# Reshaping a minibinder against a YcfA toxin-family protein

The starting design is a 92-residue minibinder that lays two helices across the strands and a neighboring helix of its target, the putative RNA binding protein YcfA (HicA-like mRNA interferase family) from Stella humosa.

Target: MKKGRDIVAVLLAHGFVLVRQKGSHRQYRAEIKGALRLVTLSCADNDEPAPGTLAAIVRQSALDRALFR

Starting design: MPLTEEERRTLRRILRTLFAIWETLSGLLVPVQEAIRRVEREAERRGGGDEEVEREAEARIARLELVGFPLFDAQAIVDKGIKAVNRLLRAQ

In silico complex, binder last:
């Protein structure tokens, strides 16, 4: 997973929809495993995610980490 | 000018606290979105595409976002702090 747009593509493919945005700070919402999940992405499409960003996104999304390889 | 080890320890402690605050704000935003989603589902049941039903739903969502947007804005500000601390730690 190399850029913010790659993360967004996985989120969109799994039913997440953009619900808030302020610049590069975006928030996505979906229902995953019976609960509402919110993912906050603070990385622009062409930027590399900061350290720990992927782990936070896996935790927040409740998606399988393998989907973000 | 390089950071001292004391400054680095302080910045790492600040970074951990900023992440905790960021996660707390995420937790507060969940119930707001749950309420918004309930409004959306109710409007869909009453007649998706009905202009009056949609207008009422939009008004209810706008009221909920009076709470949601300030919390989201606060989270964005905390994220700027996280980025600033990371830049300082990486510049060394």
């Amino acid at each position: 997973m190399k850029k913010g747009r790659d993360i967004v593509a996985v989120l969109l493919a799994h039913g997440f929809v953009l619900v808030r945005q302020k610049g590069s700070h975006r928030q996505y919402r979906a229902e995953i495993k019976g609960a509402l999940r919110l993912v906050t992405l603070s990385c622009a499409d062409n930027d590399e995610p900061a350290p720990g960003t992927l782990a936070a996104i896996v935790r927040q999304s409740a998606l399988d980490r393998a989907l973000f390889r | 000018m390089p950071l001292t080890e004391e400054e680095r320890r302080t910045l790492r402690r600040i970074l951990r606290t900023l992440f905790a605050i960021w996660e707390t704000l995420s937790g507060l935003l969940v119930p707001v979105q749950e309420a918004i989603r309930r409004v959306e589902r109710e409007a869909e049941r009453r007649g998706g595409g009905d202009e009056e039903v949609e207008r009422e739903a939009e008004a209810r969502i706008a009221r909920l976002e009076l709470v949601g947007f300030p919390l989201f804005d606060a989270q964005a500000i905390v994220d700027k702090g996280i980025k600033a601390v990371n830049r300082l730690l990486r510049a060394q």

All structures and binding effects here are computed rather than measured, and may be mistaken.

Binder helix 1 covers target L36 and L38 and pairs with target R29 and R59. Helix 2 runs past target R20, K22, H25 and S42. Each candidate is compared with the template, the best design so far.

## Q to Y at position 75, R to Y at position 90

Q: What do two tyrosines in helix 2 do?

A: They are predicted to destabilize the complex. Binder Q75 packs against and hydrogen-bonds to target T40, while binder R90 has no steady partner. The candidate's pose is uncertain, but a rigid ring may fit poorly beside that threonine.

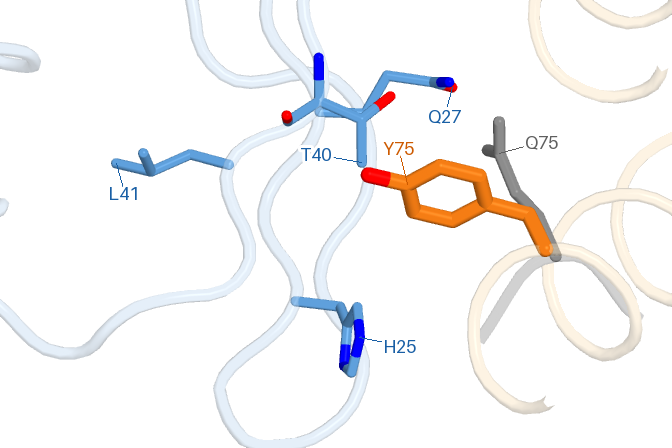
Q to Y at position 75 near target H25, Q27 and T40, with the old side chain gray, the new orange and target residues blue. Dashes in these pictures mark polar contacts in a single prediction; the text counts only contacts that most of the models share.

## E to M at position 40, F to M at position 72

Q: How does a pair of methionines fare?

A: Computed binding goes down sharply, and no reliable pose emerges. Methionine cannot keep binder E40's salt bridge to target R29, and it lacks the flat face that binder F72 sets against target R20, Q21, H25 and Q27. Either loss could matter.

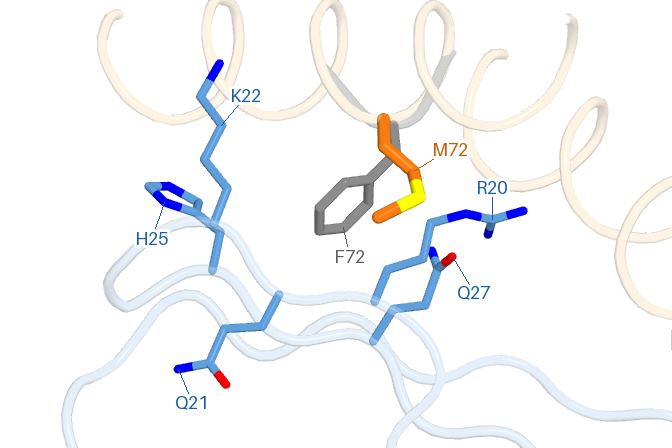
F to M at position 72, overlaid on the template pose, with target R20, H25 and Q27.

## L to W at position 29, F to D at position 69

Q: Can one helix gain a ring while the other loses one?

A: This candidate is predicted to bind more weakly. Binder L29 only grazes target R20, Q27 and L38, and binder F69 rests on target R20. Aspartate might pair with that arginine, but with no dependable pose, the contacts cannot explain the result.

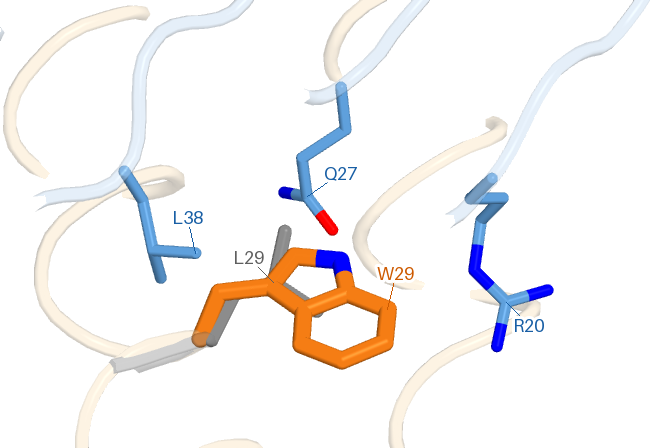
L to W at position 29, with target R20, Q27 and L38.

## R to E at position 37, E to W at position 65

Q: What follows from reversing one charge and removing another?

A: The complex is predicted to be strongly destabilized. Binder R37 sits near the like charge of target R29, so glutamate looks sensible. Tryptophan, however, gives up binder E65's salt bridge to target R20. The new arrangement is unresolved.

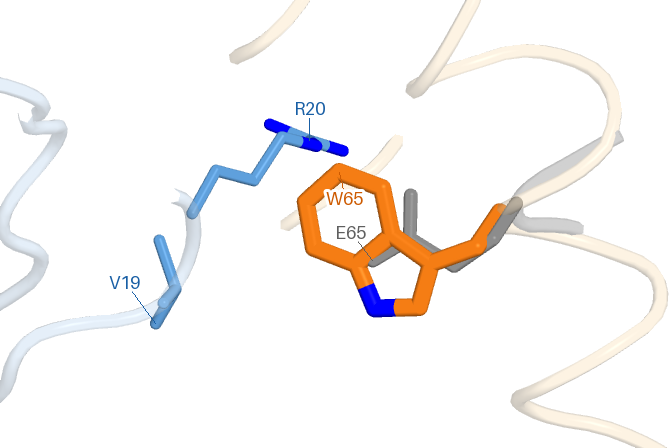
E to W at position 65, overlaid on the template pose, with target V19 and R20.

## S to I at position 26, L to Y at position 29

Q: Does helix 1 benefit from extra bulk?

A: Computed binding goes down. Isoleucine cannot make binder S26's hydrogen bond to target Q60, and tyrosine may crowd the spot near target L38. Both are inferences, since the pose is uncertain.

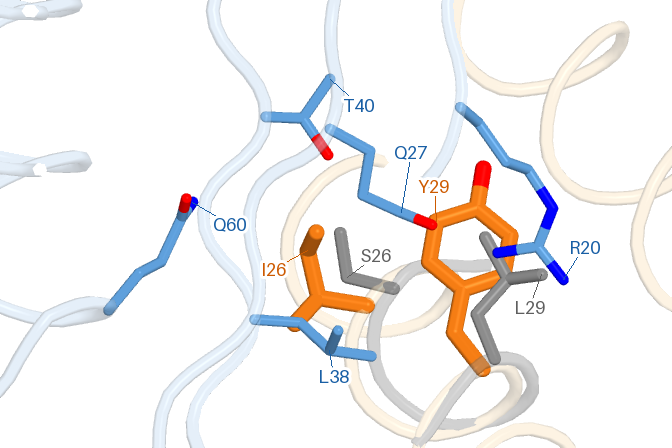
S to I at position 26 and L to Y at position 29, with target R20, L38 and Q60.

## E to N at position 23, Q to E at position 33

Q: What if a negative charge moves along helix 1?

A: Much weaker binding is predicted, with no clear placement. Asparagine forfeits binder E23's salt bridge to target R59. Binder Q33 hydrogen-bonds to target R29 and nestles among target V19, L36 and L38, greasy neighbors that may disfavor a charge.

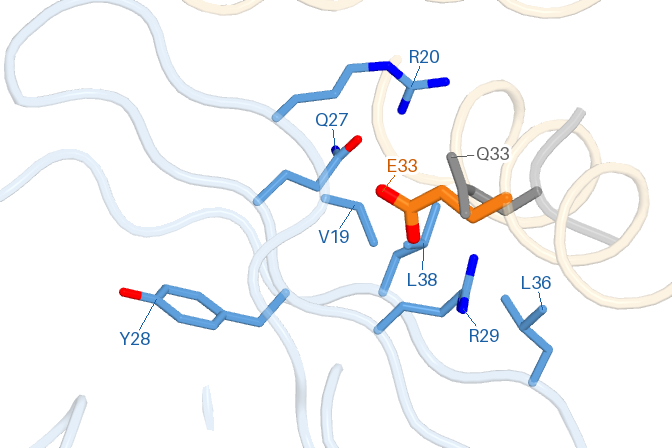
Q to E at position 33, overlaid on the template pose, with target R29, L36 and L38.

## E to A at position 23, R to Y at position 90

Q: How do alanine and tyrosine work together?

A: They are predicted to destabilize the complex greatly, leaving its pose in doubt. The bridge to target R59 is again removed, which suggests it matters, although binder Y90 also appeared in an earlier setback.

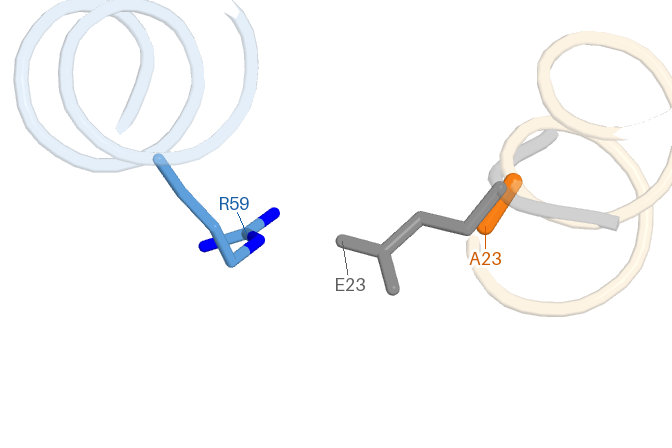
E to A at position 23, overlaid on the template pose, with target R59.

## W to R at position 22, F to Q at position 69

Q: Can polar side chains replace two aromatics?

A: The candidate is predicted to bind more weakly. Binder W22 packs on target T40 and Q60, whereas arginine only brushes target T40 and S42. Binder Q69 hardly reaches target R20, and binder S26 loses its hydrogen bond. A few contacts form elsewhere, apparently too little compensation.

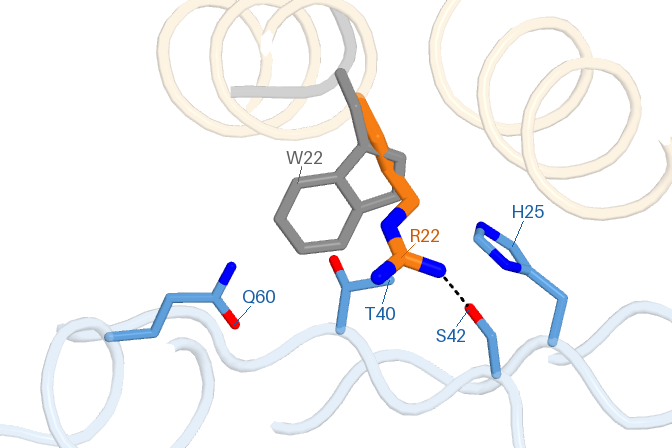
W to R at position 22, with target T40, S42 and Q60.

## Q to R at position 33, I to L at position 36

Q: What happens with an arginine and a leucine in helix 1?

A: Computed binding falls steeply, without a trustworthy pose. Binder I36 has only glancing contacts and leucine is similar, so suspicion falls on binder R33, a positive charge beside target R20 and R29.

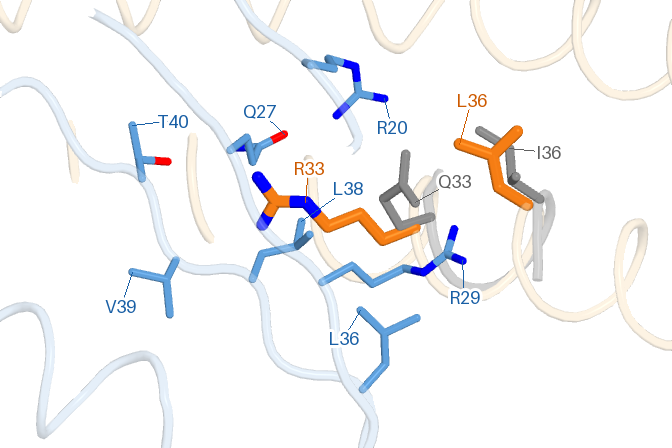
Q to R at position 33 and I to L at position 36, overlaid on the template pose, with target R20, R29 and L38.

## E to Q at position 40, F to Y at position 72

Q: How do two conservative substitutions fare?

A: They are predicted to destabilize the complex severely. Glutamine neutralizes the partner of target R29, and tyrosine adds a hydroxyl where binder F72 is closely surrounded. Lacking a firm pose, we cannot separate the two.

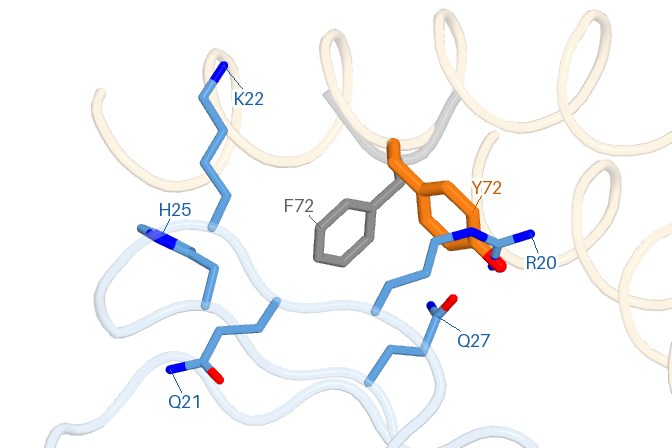
F to Y at position 72, overlaid on the template pose, with target R20, H25 and Q27.

## A to G at position 76, D to A at position 79

Q: What does trimming helix 2 do?

A: Computed binding goes up, and this becomes the template. Binder A79 gives up aspartate's hydrogen bond to target S42. But where binder A76 packed on target H25, both G76 and F72 now make backbone hydrogen bonds with it, and binder Q75 bonds to target Q27. Smaller side chains may let the helix settle closer.

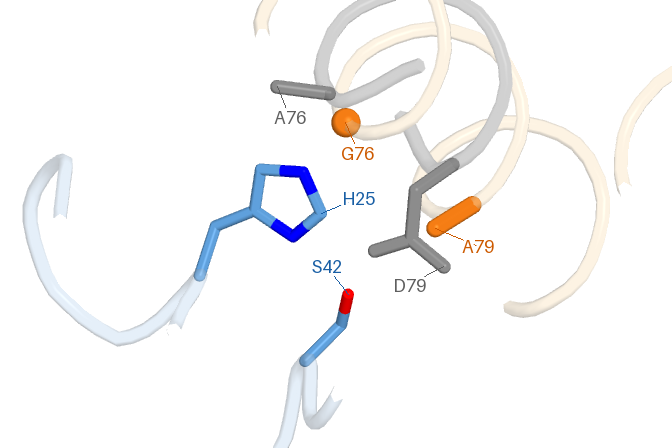
A to G at position 76 and D to A at position 79, with target H25 and S42.

## R to E at position 37, D to Q at position 73

Q: What about the charge reversal with a different partner?

A: Binding is predicted to be far weaker, and the pose is unsettled. Glutamine sacrifices binder D73's salt bridge to target K22. Both candidates carrying binder E37 also remove a bridge, so its own effect stays unknown.

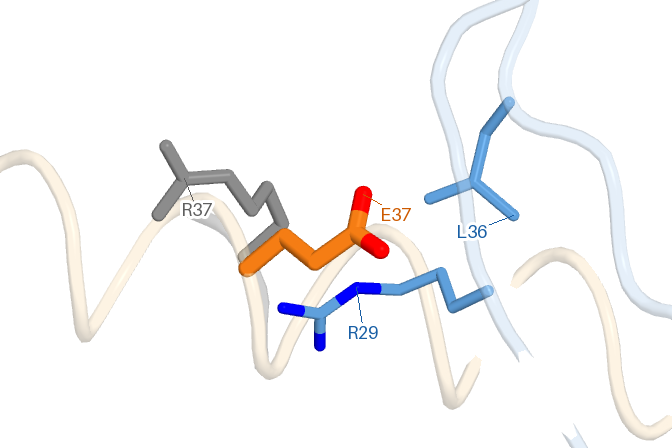
R to E at position 37, overlaid on the template pose, with target R29 and L36.

## E to D at position 23, F to N at position 69

Q: How do a shorter acid and a small amide perform?

A: They are predicted to stabilize the complex, and both carry forward. Binder D23 keeps the bridge to target R59, while N69 hydrogen-bonds to target R20 in place of ring packing. Binder F19 now meets target G52, and binder N86 engages target P51, suggesting a small shift in seating.

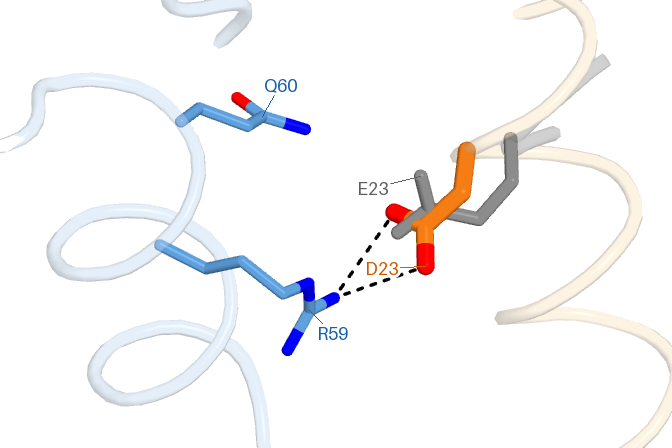
E to D at position 23, with target R59 and Q60.

## Q to R at position 33, D to E at position 73

Q: What does arginine do alongside a longer acid?

A: Computed binding drops greatly, and no convincing pose appears. Binder Q33, which now hydrogen-bonds to target R20, again becomes a likely source of repulsion. Binder E73 keeps its charge but may be too long for pairing with target K22.

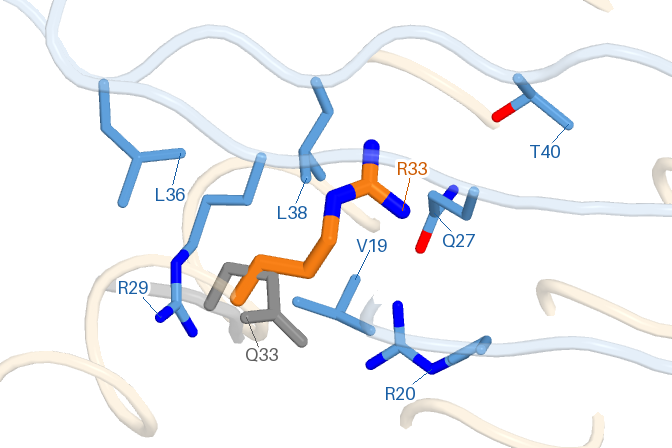
Q to R at position 33, overlaid on the template pose, with target R20, R29 and L38.

## I to Y at position 36, R to Q at position 37

Q: What comes of changing these two neighbors?

A: The candidate is predicted to bind much more weakly. Locally it looks attractive: binder Y36 packs and hydrogen-bonds on target R20, and Q37 touches target R29 and L36 without repulsion. Yet binder Q33 and E40 lose contact with target R29, and binder Q75 with target Q27, perhaps outweighing those gains.

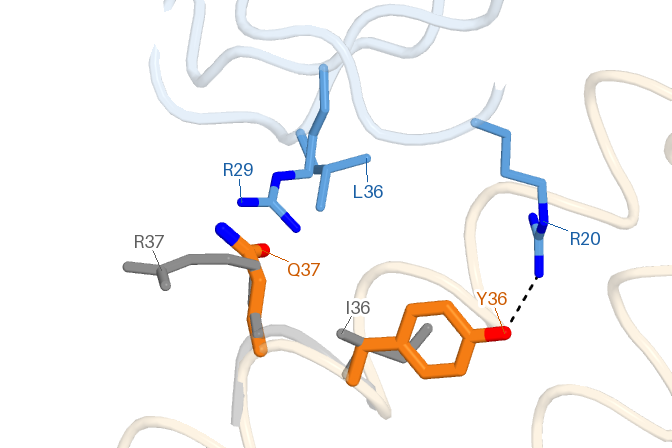
I to Y at position 36 and R to Q at position 37, with target R20, R29 and L36.

## R to W at position 37, R to L at position 90

Q: Can hydrophobic residues stand in for two arginines?

A: Computed binding goes down. Binder L90 packs on target P51 just as arginine does. Binder W37 lies against target E31 and L36 instead of R29, which binder Q33 also leaves. Lost packing there may cost more than relieving repulsion gains.

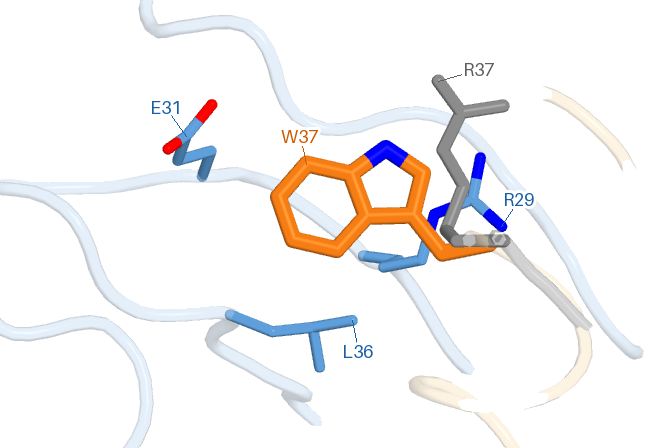
R to W at position 37, with target R29, E31 and L36.

## S to N at position 26, Q to N at position 33

Q: What do two asparagines in helix 1 do?

A: The candidate is predicted to bind more tightly and becomes the template. Binder S26 was only skimming target L38 and Q60; N26 packs on both and hydrogen-bonds to the L38 backbone, a plausible source of the gain. Binder N33 keeps the bond to target R20 and the packing on L36 and L38, but not V19 or R29. Binder N69 and Q75 each lose a hydrogen bond.

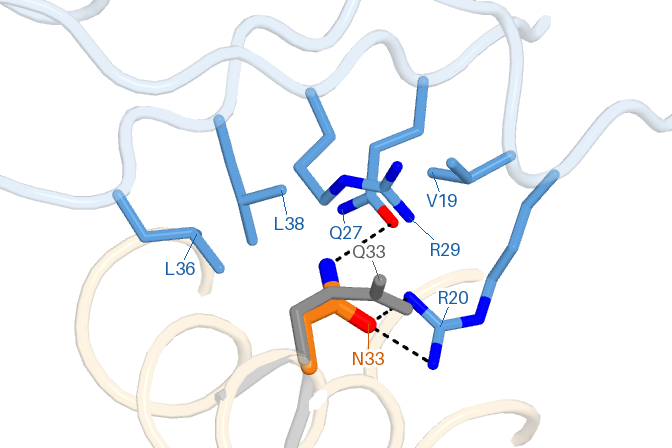
Q to N at position 33, with target R20, L36 and L38.

## What the target wants

The best design carries D23, N26, N33, N69, G76 and A79. It has a confidently modelled interface and is predicted to bind far more tightly than the start.

Final design: MPLTEEERRTLRRILRTLFAIWDTLNGLLVPVNEAIRRVEREAERRGGGDEEVEREAEARIARLELVGNPLFDAQGIVAKGIKAVNRLLRAQ

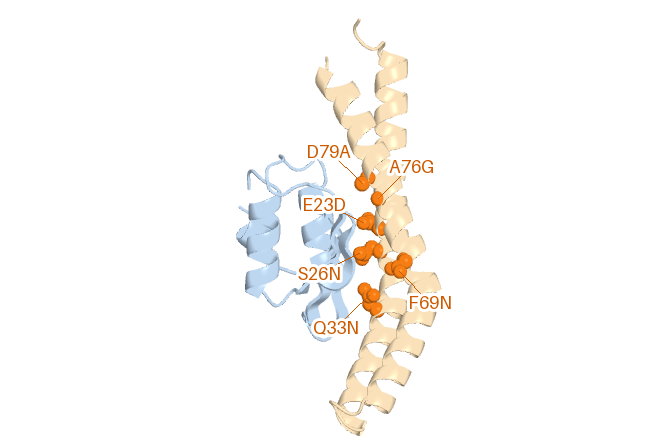
The final complex, target pale blue and binder pale orange, with substituted side chains as orange spheres.

The predictions favor acids at binder positions 23, 65 and 73, facing target R59, R20 and K22. They favor W22 against target H25 and T40, F72 against the stretch from target R20 to Q27, and Q75 bonding to target T40. Short amides suit binder positions 26 and 33 around target L38, and small residues suit 76 and 79 near target H25 and S42.

They disfavor a charge at binder position 33, added bulk at 29, and replacing R37 or E40, although E40's bridge is absent from the final model. Since every substitution comes paired, these preferences for single positions remain inferences.